Engineer: The target is bacterial NrdH-redoxin: MADTRLVIYSTPTCPYCKRAKEYLFRKGIPYAEHNVAADRDAAREMVKKSGQLSVPVITIDDKVIVGFNQTQLDRLLSTPRRALEPGAPSSGPGNNNRGLI

The starting binder is a nanobody, numbered sequentially along its chain: QVQLQESGGGLVQAGGSLRLSCAVSGSTSNVLIVDWYRQAPGKQRELVASLLDDEPLKYADSVKGRFTITRDNAKNTVYLQMNSLKPEDTAVYYCHARELTASGYNLQRHYWGQGTQVTVSS

Modelled complex:
């Protein structure tokens, strides 16, 4: 069970989706995947977030990327996640130890 | 396959109301977006309103507060209620649908109705 910042909305036969997943695999970046051809709720969610019926759609936290744009992904994935502050207001634990940045 | 058939166009005086209907037929379990477009003489076709299943997504600024897009799931019909009509609303109105398909890279299939004329007189 890994905490993931990254969600990909995809279909099994989409060439750019395959390329995006290969890129994420090579970079060791964990992700959750939704097959929008088989999961109607995921398809609705994708449209609400992106405004489009096209794949891939990649979200990183609250950022939405339409299509596979490696340069944009590189930029967003190099941006540090806001650090959890040690201290009194414990809203979420420090939890992951990997490529979620 | 999805088929679209518009009805409800006609002549109406400024300030009046009209309801367009788009009967959606054909079998699909896919996500469907239904749009209304309009094209006035000499102008480019413009998006008027969009509906994701039964939830409105977008209205053109020129129609906000006057037009409402809705769906009757029992009749599988999408409506455009047009209130406070103005002469500049005169156009051919087209029903359009976008369907997410399982084909992968060609996700959207597009369907168009034949159009219905709306004429708003002063």
């Amino acid at each position: 069970m890994a905490d993931t910042r990254l969600v990909i909305y995809s279909t099994p036969t989409c060439p750019y989706c395959k390329r995006a997943k290969e890129y994420l695999f090579r970079k060791g970046i964990p992700y959750a995947e939704h097959n929008v051809a088989a999961d109607r709720d995921a398809a609705r969610e994708m449209v609400k977030k992106s405004g489009q019926l096209s794949v891939p759609v990649i979200t990183i936290d609250d950022k939405v990327i339409v299509g596979f744009n490696q340069t944009q992904l590189d930029r967003l994935l190099s941006t540090p996640r806001r650090a959890l502050e040690p201290g009194a207001p414990s809203s979420g634990p420090g939890n992951n130890n990997r490529g979620l940045i | 396959q999805v088929q679209l058939q518009e009805s409800g166009g006609g002549l109406v005086q400024a300030g009046g109301s009209l309801r367009l209907s788009c009967a959606v037929s054909g079998s699909t379990s896919n996500v469907l977006i239904v749009d209304w477009y309009r094209q006035a003489p000499g102008k480019q076709r413009e998006l008027v309103a969009s509906l994701l299943d039964d939830e409105p997504l977008k209205y053109a600024d020129s129609v906000k507060g006057r037009f409402t897009i809705t769906r009757d799931n029992a009749k599988n019909t999408v409506y455009l209620q047009m209130n406070s009509l103005k002469p500049e609303d005169t156009a051919v109105y087209y029903c359009h649908a976008r369907e997410l398909t399982a084909s992968g890279y060609n996700l959207q299939r597009h369907y168009w109705g034949q159009g219905t004329q709306v004429t708003v007189s002063s």

Analyst: All structures and binding changes here are computed, not measured, and reflect how a prediction model rates each variant's interface.

Engineer: If D to Q at position 53 goes into the binder's CDR2, is the complex more or less stable?

Analyst: Less stable, by prediction. Binder D53 forms salt bridges with the target's helical R40 and R44, while the glutamine variant cannot be placed reliably. Losing the negative charge beside two arginines is a likely cause. The starting design remains our template.

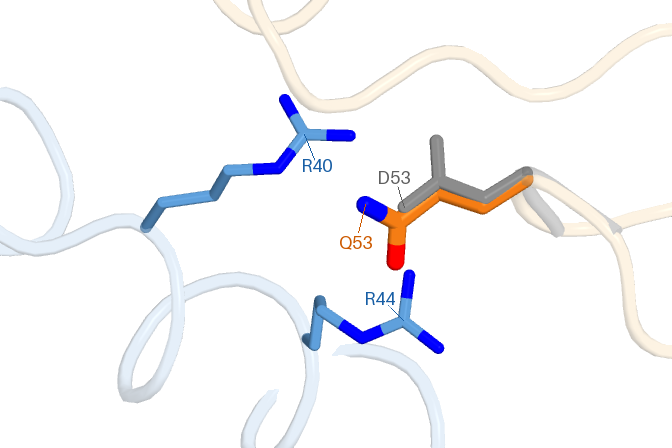
D to Q at position 53, overlaid on the earlier pose, with the old side chain gray, the new one orange, and target R40 and R44 blue. Each close-up shows one of several predicted models, with close polar atoms joined by dashes; the text follows the consensus of the predictions, so the two can differ.

Engineer: Is R to I at position 98, in CDR3, a gain, a loss or neutral for binding?

Analyst: Neutral, as modelled. Either residue only grazes target L53, which may be why removing the charge matters little. Binder Q108 gains a hydrogen bond to that leucine's backbone without evident benefit. The edit is not kept.

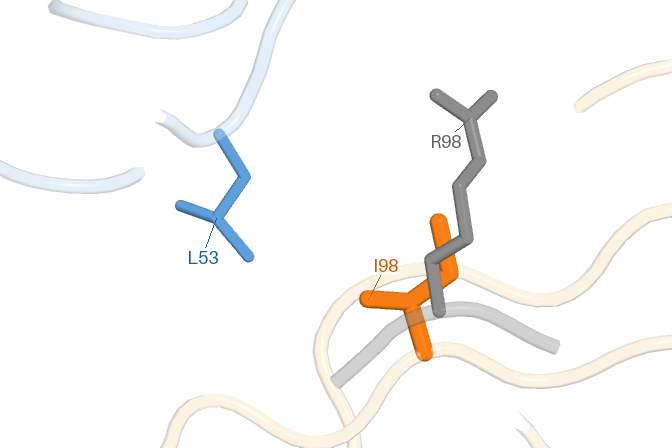
R to I at position 98, with target L53.

Engineer: T to I at position 101 impairs recognition of the target. True?

Analyst: Not true; predicted recognition improves. This CDR3 position trades a hydroxyl for more hydrocarbon, but neither residue holds a steady contact with the target, so the contacts don't explain the gain. I101 enters the template.

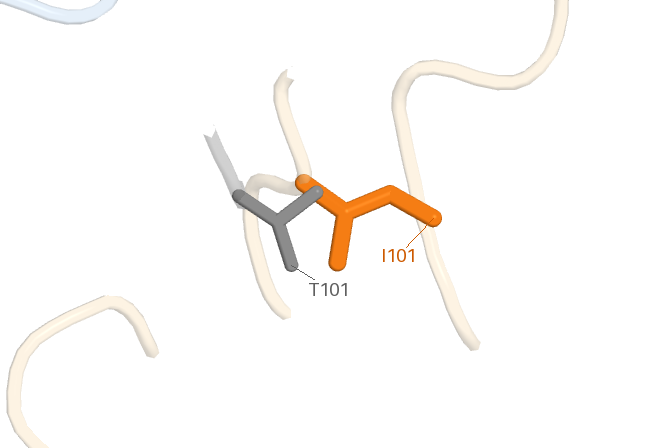
T to I at position 101, with no target residue close enough to draw.

Engineer: Does L to I at position 107 make the complex more or less stable?

Analyst: More stable, in the model. Both side chains rest against the target loop at L53, S54 and V55, and neighbouring binder Q108 gains a hydrogen bond to the backbone of target L53. Isoleucine branches closer to the main chain, which may shape this part of CDR3 to suit the loop. I107 is carried forward.

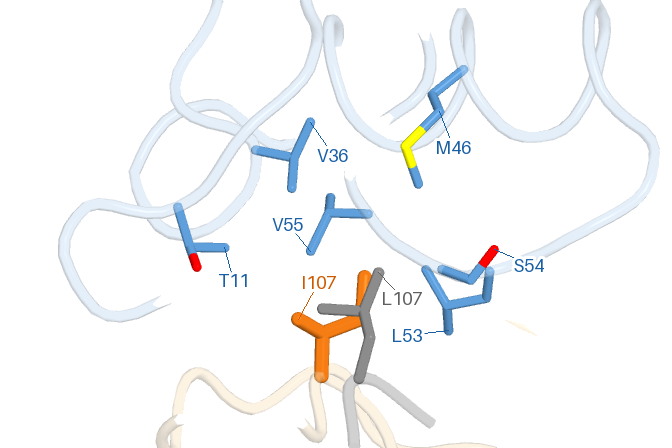
L to I at position 107, with target residues including L53, S54 and V55.

Engineer: How would you label R to K at position 109: gain, loss or neutral?

Analyst: A predicted loss. The positive charge stays, and neither residue engages the target steadily from this CDR3 position. Binder D53 stops lying against target R44, so the effect may be indirect. The template is unchanged.

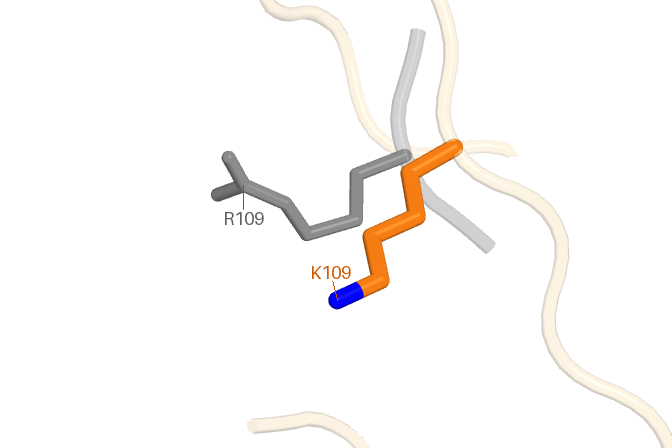
R to K at position 109, with no target residue near enough to show.

Engineer: Pairing L to T at position 32 with L to Y at position 100 impairs recognition. True?

Analyst: True, and the computed drop is large. In CDR1, L32 leans on target R40 and L53, whereas threonine hydrogen-bonds to R40. In CDR3, L100 only brushes target V36, A43 and L53; tyrosine presses against those and R40, and hydrogen-bonds to the backbones of V36 and A37.

Other contacts appear too, but binder V31 and G104 lose backbone hydrogen bonds to target R40 and T13, respectively, and binder I33 leaves target L53. The new contacts may come at the expense of the existing fit, though neither edit can be blamed alone. Both are dropped.

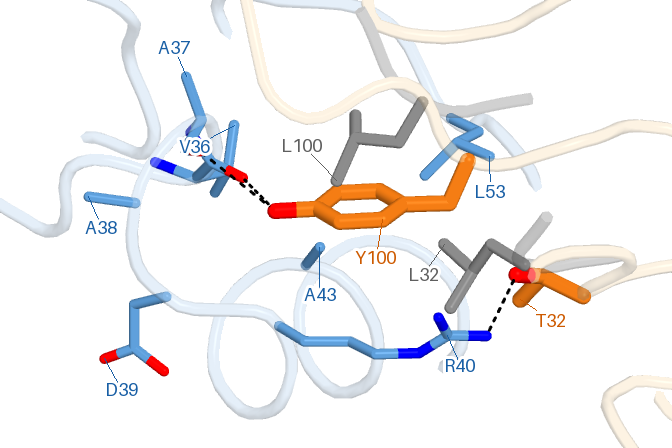
L to T at position 32 and L to Y at position 100, with target residues including V36, A37, R40, A43 and L53.

Engineer: With R to K at position 109 and H to D at position 110 together, is the complex more or less stable?

Analyst: It is predicted to be more stable. Neither CDR3 position has a lasting target contact, before or after. Elsewhere, binder L32 shifts from target L53 to A43, and binder L100 settles against L53, while binder I33 and the Q108 hydrogen bond let go of that leucine.

Since K109 alone does worse on the same template, D110 appears to make the difference, at least alongside lysine. The contacts don't show why. Both edits join the template.

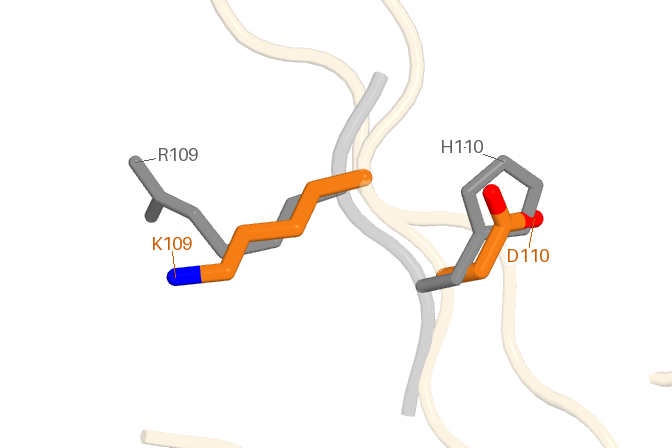
R to K at position 109 and H to D at position 110, with no target residue within drawing range.

Engineer: Is I to L at position 107 a gain, a loss or neutral now?

Analyst: A loss, as computed. Leucine keeps target L53 and V55 but exchanges S54 for T11. Main-chain hydrogen bonds form from binder L107 to target L53 and from binder Y105 to target V55, yet Y105 comes away from target P15. Isoleucine's shape again seems the better fit, so it stays.

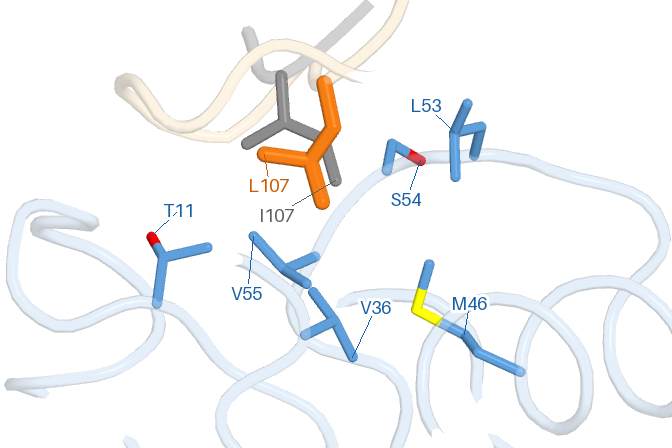
I to L at position 107, with target residues including T11, L53, S54 and V55.

Engineer: Combining L to S at position 100 with I to L at position 107 impairs recognition. Is that so?

Analyst: Yes, severely in the prediction. Serine scarcely reaches target L53, which binder L100 lies against, and L107 meets target V36 and L53 without the contacts to S54 and V55. The drop exceeds that of L107 alone, suggesting that small, polar serine removes useful hydrophobic contact. Neither edit is kept.

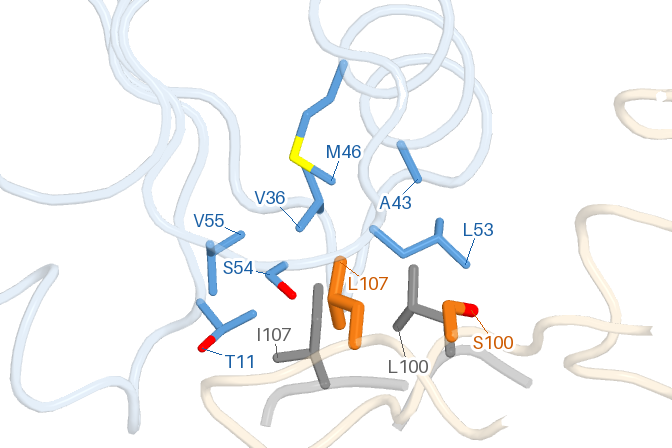
L to S at position 100 and I to L at position 107, with target residues including V36, L53, S54 and V55.

Engineer: What does L to D at position 52 do to the stability of the complex?

Analyst: The modelled complex is far less stable. In CDR2, L52 nestles against R44, V47 and K48 of the target helix, and the aspartate variant has no dependable placement. Despite the positive charges nearby, this spot probably needs hydrocarbon against the valine and the long stems of arginine and lysine. L52 stays.

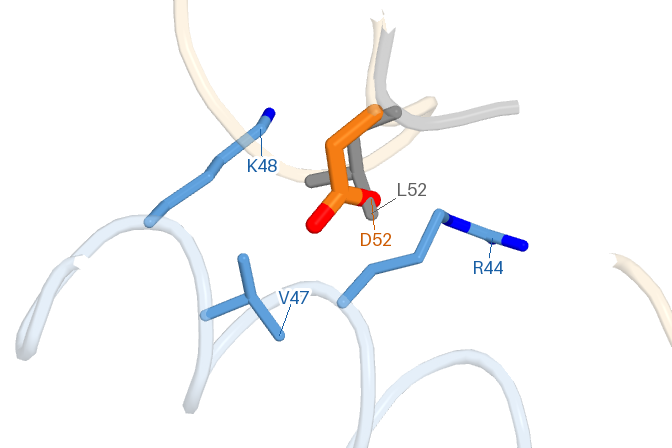
L to D at position 52, overlaid on the earlier pose, with target R44, V47 and K48.

Engineer: Gain, loss or neutral for S to Y at position 103?

Analyst: A large predicted loss. This CDR3 serine only skims target T13, and with tyrosine the model cannot settle how the partners meet. A bulky ring may not fit there, even though serine makes so little contact. The template keeps S103.

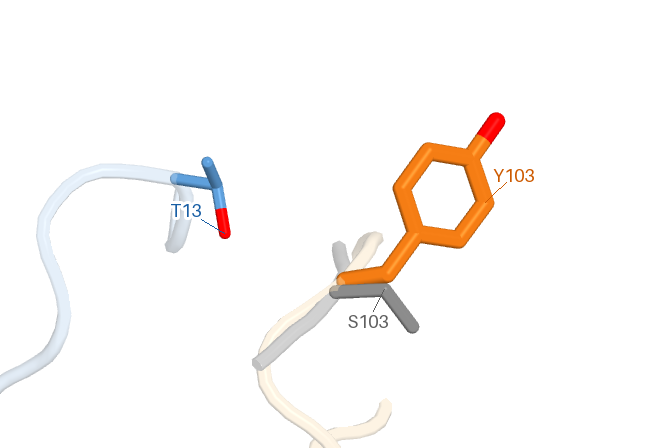
S to Y at position 103, with target T13.

Engineer: D to E at position 53 impairs recognition. True or not?

Analyst: True; computed recognition falls sharply. Glutamate keeps the salt bridges to target R40 and R44 but lacks aspartate's close packing against R44. Charge alone seems insufficient, and the extra methylene may spoil the spacing. Binder D53 is retained.

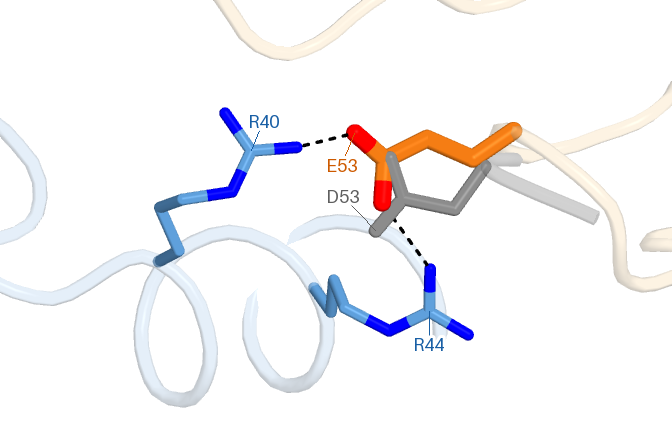
D to E at position 53, with target R40 and R44.

Engineer: If I to L at position 107 goes in with Q to E at position 108, is the complex more or less stable?

Analyst: Much less stable, by prediction. Position 107 loses target S54, while E108 touches target L53 as glutamine does. Binder D53 also loses its packing against target R44. The pair fares worse than L107 alone, perhaps because a charge beside the target's leucine is costly. Both edits are discarded.

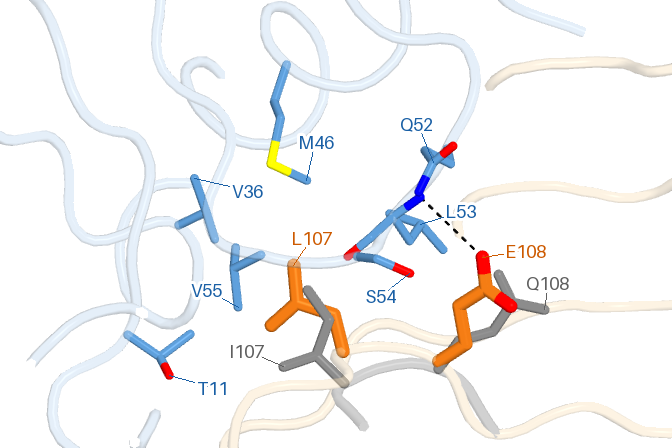
I to L at position 107 and Q to E at position 108, with target residues including L53, S54 and V55.

Engineer: Which label fits R to M at position 98 plus Q to M at position 108: gain, loss or neutral?

Analyst: Loss, and a large one in the model. Binder Q108 sits against target L53, with binder R98 just reaching it. The two methionines remove a charge and a polar amide from CDR3, but no trustworthy arrangement emerges to show which matters. The template stands.

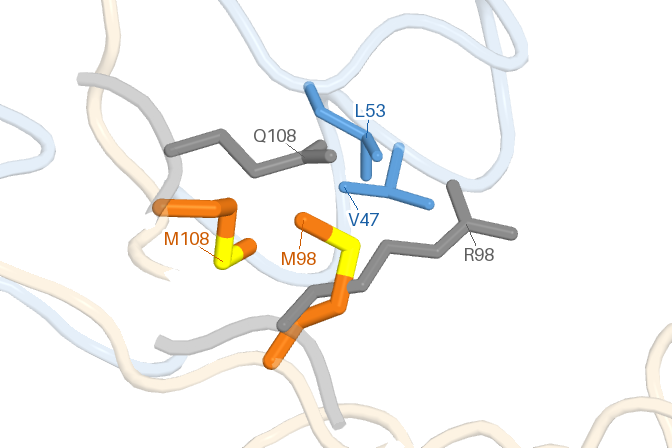
R to M at position 98 and Q to M at position 108, with target V47 and L53.

Engineer: Is it true that G to R at position 104 impairs recognition?

Analyst: Yes, recognition is expected to suffer greatly. This CDR3 glycine lightly touches target T13, C14 and P15, and the arginine variant's placement is uncertain. There may be no room for a long side chain, or the loop may need glycine's backbone freedom. G104 stays.

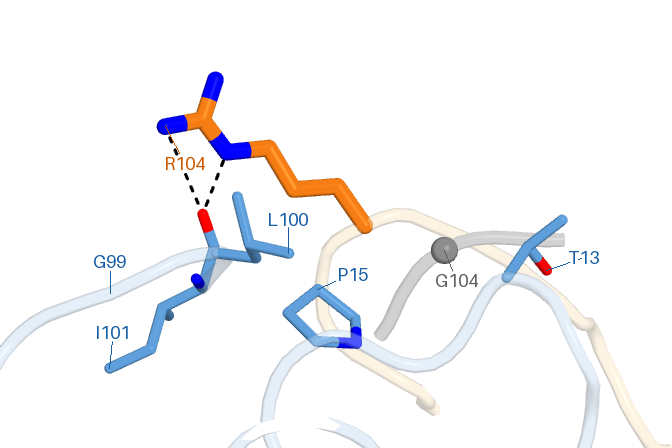
G to R at position 104, with target residues including T13 and P15.

Engineer: Is the complex more or less stable with D to G at position 53?

Analyst: Far less stable, as predicted. Glycine has no side chain to pair with target R40 and R44 or to lie along R44, and the variant finds no convincing position on the target. Added flexibility in CDR2 might also contribute. The aspartate remains.

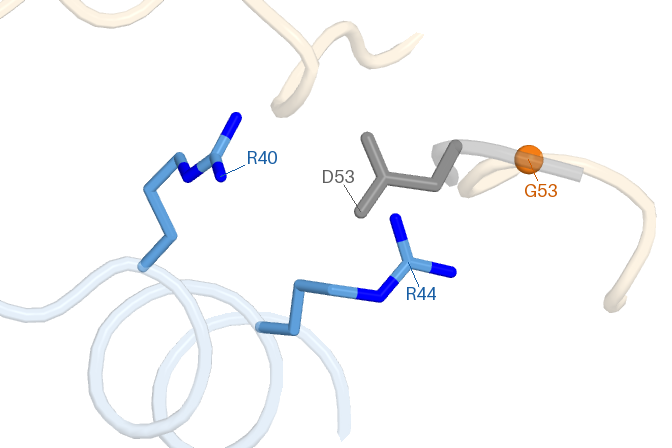
D to G at position 53, with target R40 and R44.

Engineer: Would you call S to R at position 29 a gain, a loss or neutral?

Analyst: Neutral in the prediction. This CDR1 residue hydrogen-bonds to target R40 through its backbone, which arginine does too, plausibly explaining the tolerance. Binder A102 adds a backbone hydrogen bond to target T13 with no clear advantage. The edit is not adopted.

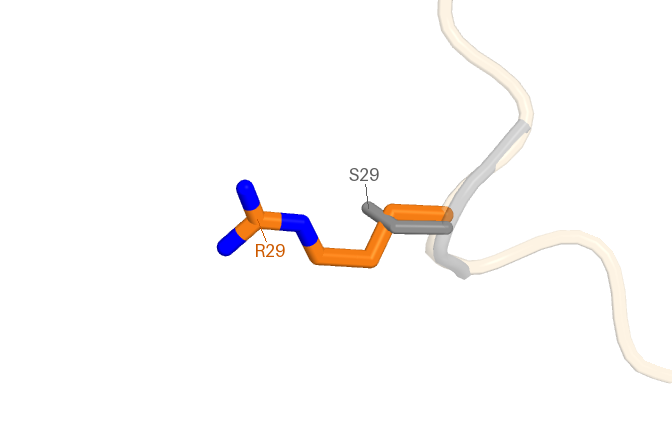
S to R at position 29, with no target residue close enough to appear.

Engineer: I to L at position 33, together with Y to M at position 105, impairs recognition. True?

Analyst: True, according to the model. In CDR1, I33 rests on target V47, whereas leucine only grazes V47 and L53. In CDR3, Y105 covers target P15 and Y16, while methionine keeps only P15. Both sites lose packing, so either could be responsible. Neither edit is carried forward.

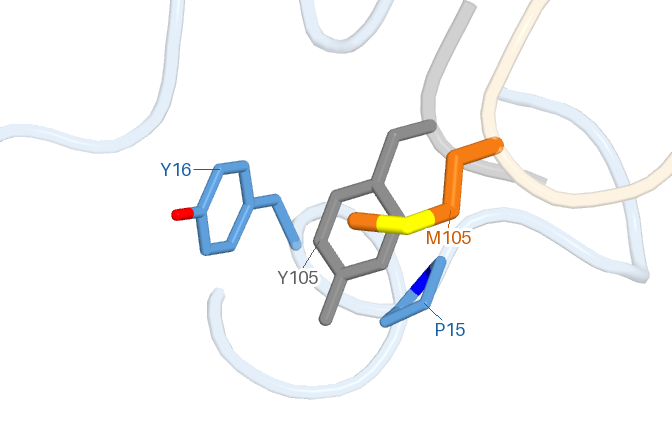
Y to M at position 105, with target P15 and Y16.

Engineer: Which design comes out best overall?

Analyst: The template with T to I at position 101, L to I at position 107, R to K at position 109 and H to D at position 110: QVQLQESGGGLVQAGGSLRLSCAVSGSTSNVLIVDWYRQAPGKQRELVASLLDDEPLKYADSVKGRFTITRDNAKNTVYLQMNSLKPEDTAVYYCHARELIASGYNIQKDYWGQGTQVTVSS

Its predicted binding is far better than the starting design's, with moderate confidence in the modelled interface.

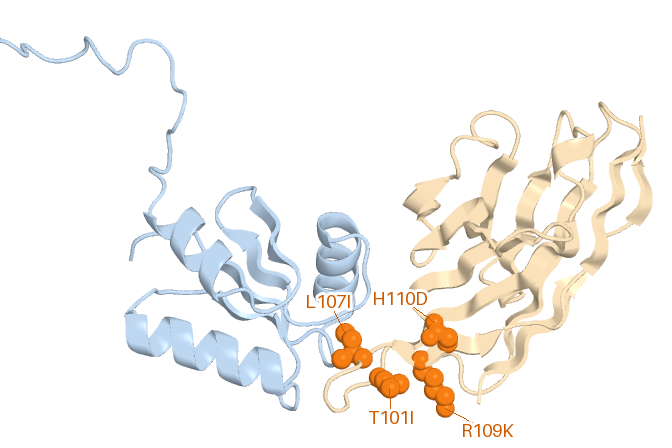
The whole final complex, with the target pale blue, the binder pale orange and the side chains that differ from the start as orange spheres.

Engineer: What does this target want from a binder?

Analyst: At the target helix spanning R40 to K48, the predictions favor acidic residues beside hydrophobic ones. Binder position 53 does best with aspartate, which bridges target R40 and R44; glutamine, glycine and even glutamate do worse. Binder position 52 favors leucine over another acid. Binder E55 pairs with target K48, binder L32 and I33 add nonpolar contact, and the backbones of binder S29 and V31 hold target R40, with arginine tolerated at 29.

At the target loop from L53 to V55, the predictions favor isoleucine at binder position 107. Evidence from paired edits also supports leucine at 100, uncharged glutamine at 108, and tyrosine at 105 against target P15 and Y16. Binder I101 and the K109 and D110 pair are favored without steady target contacts.

The predictions argue against bulky side chains at binder positions 103 and 104, against trading hydrophobic contact for charge, and against assuming that extra hydrogen bonds mean a better fit.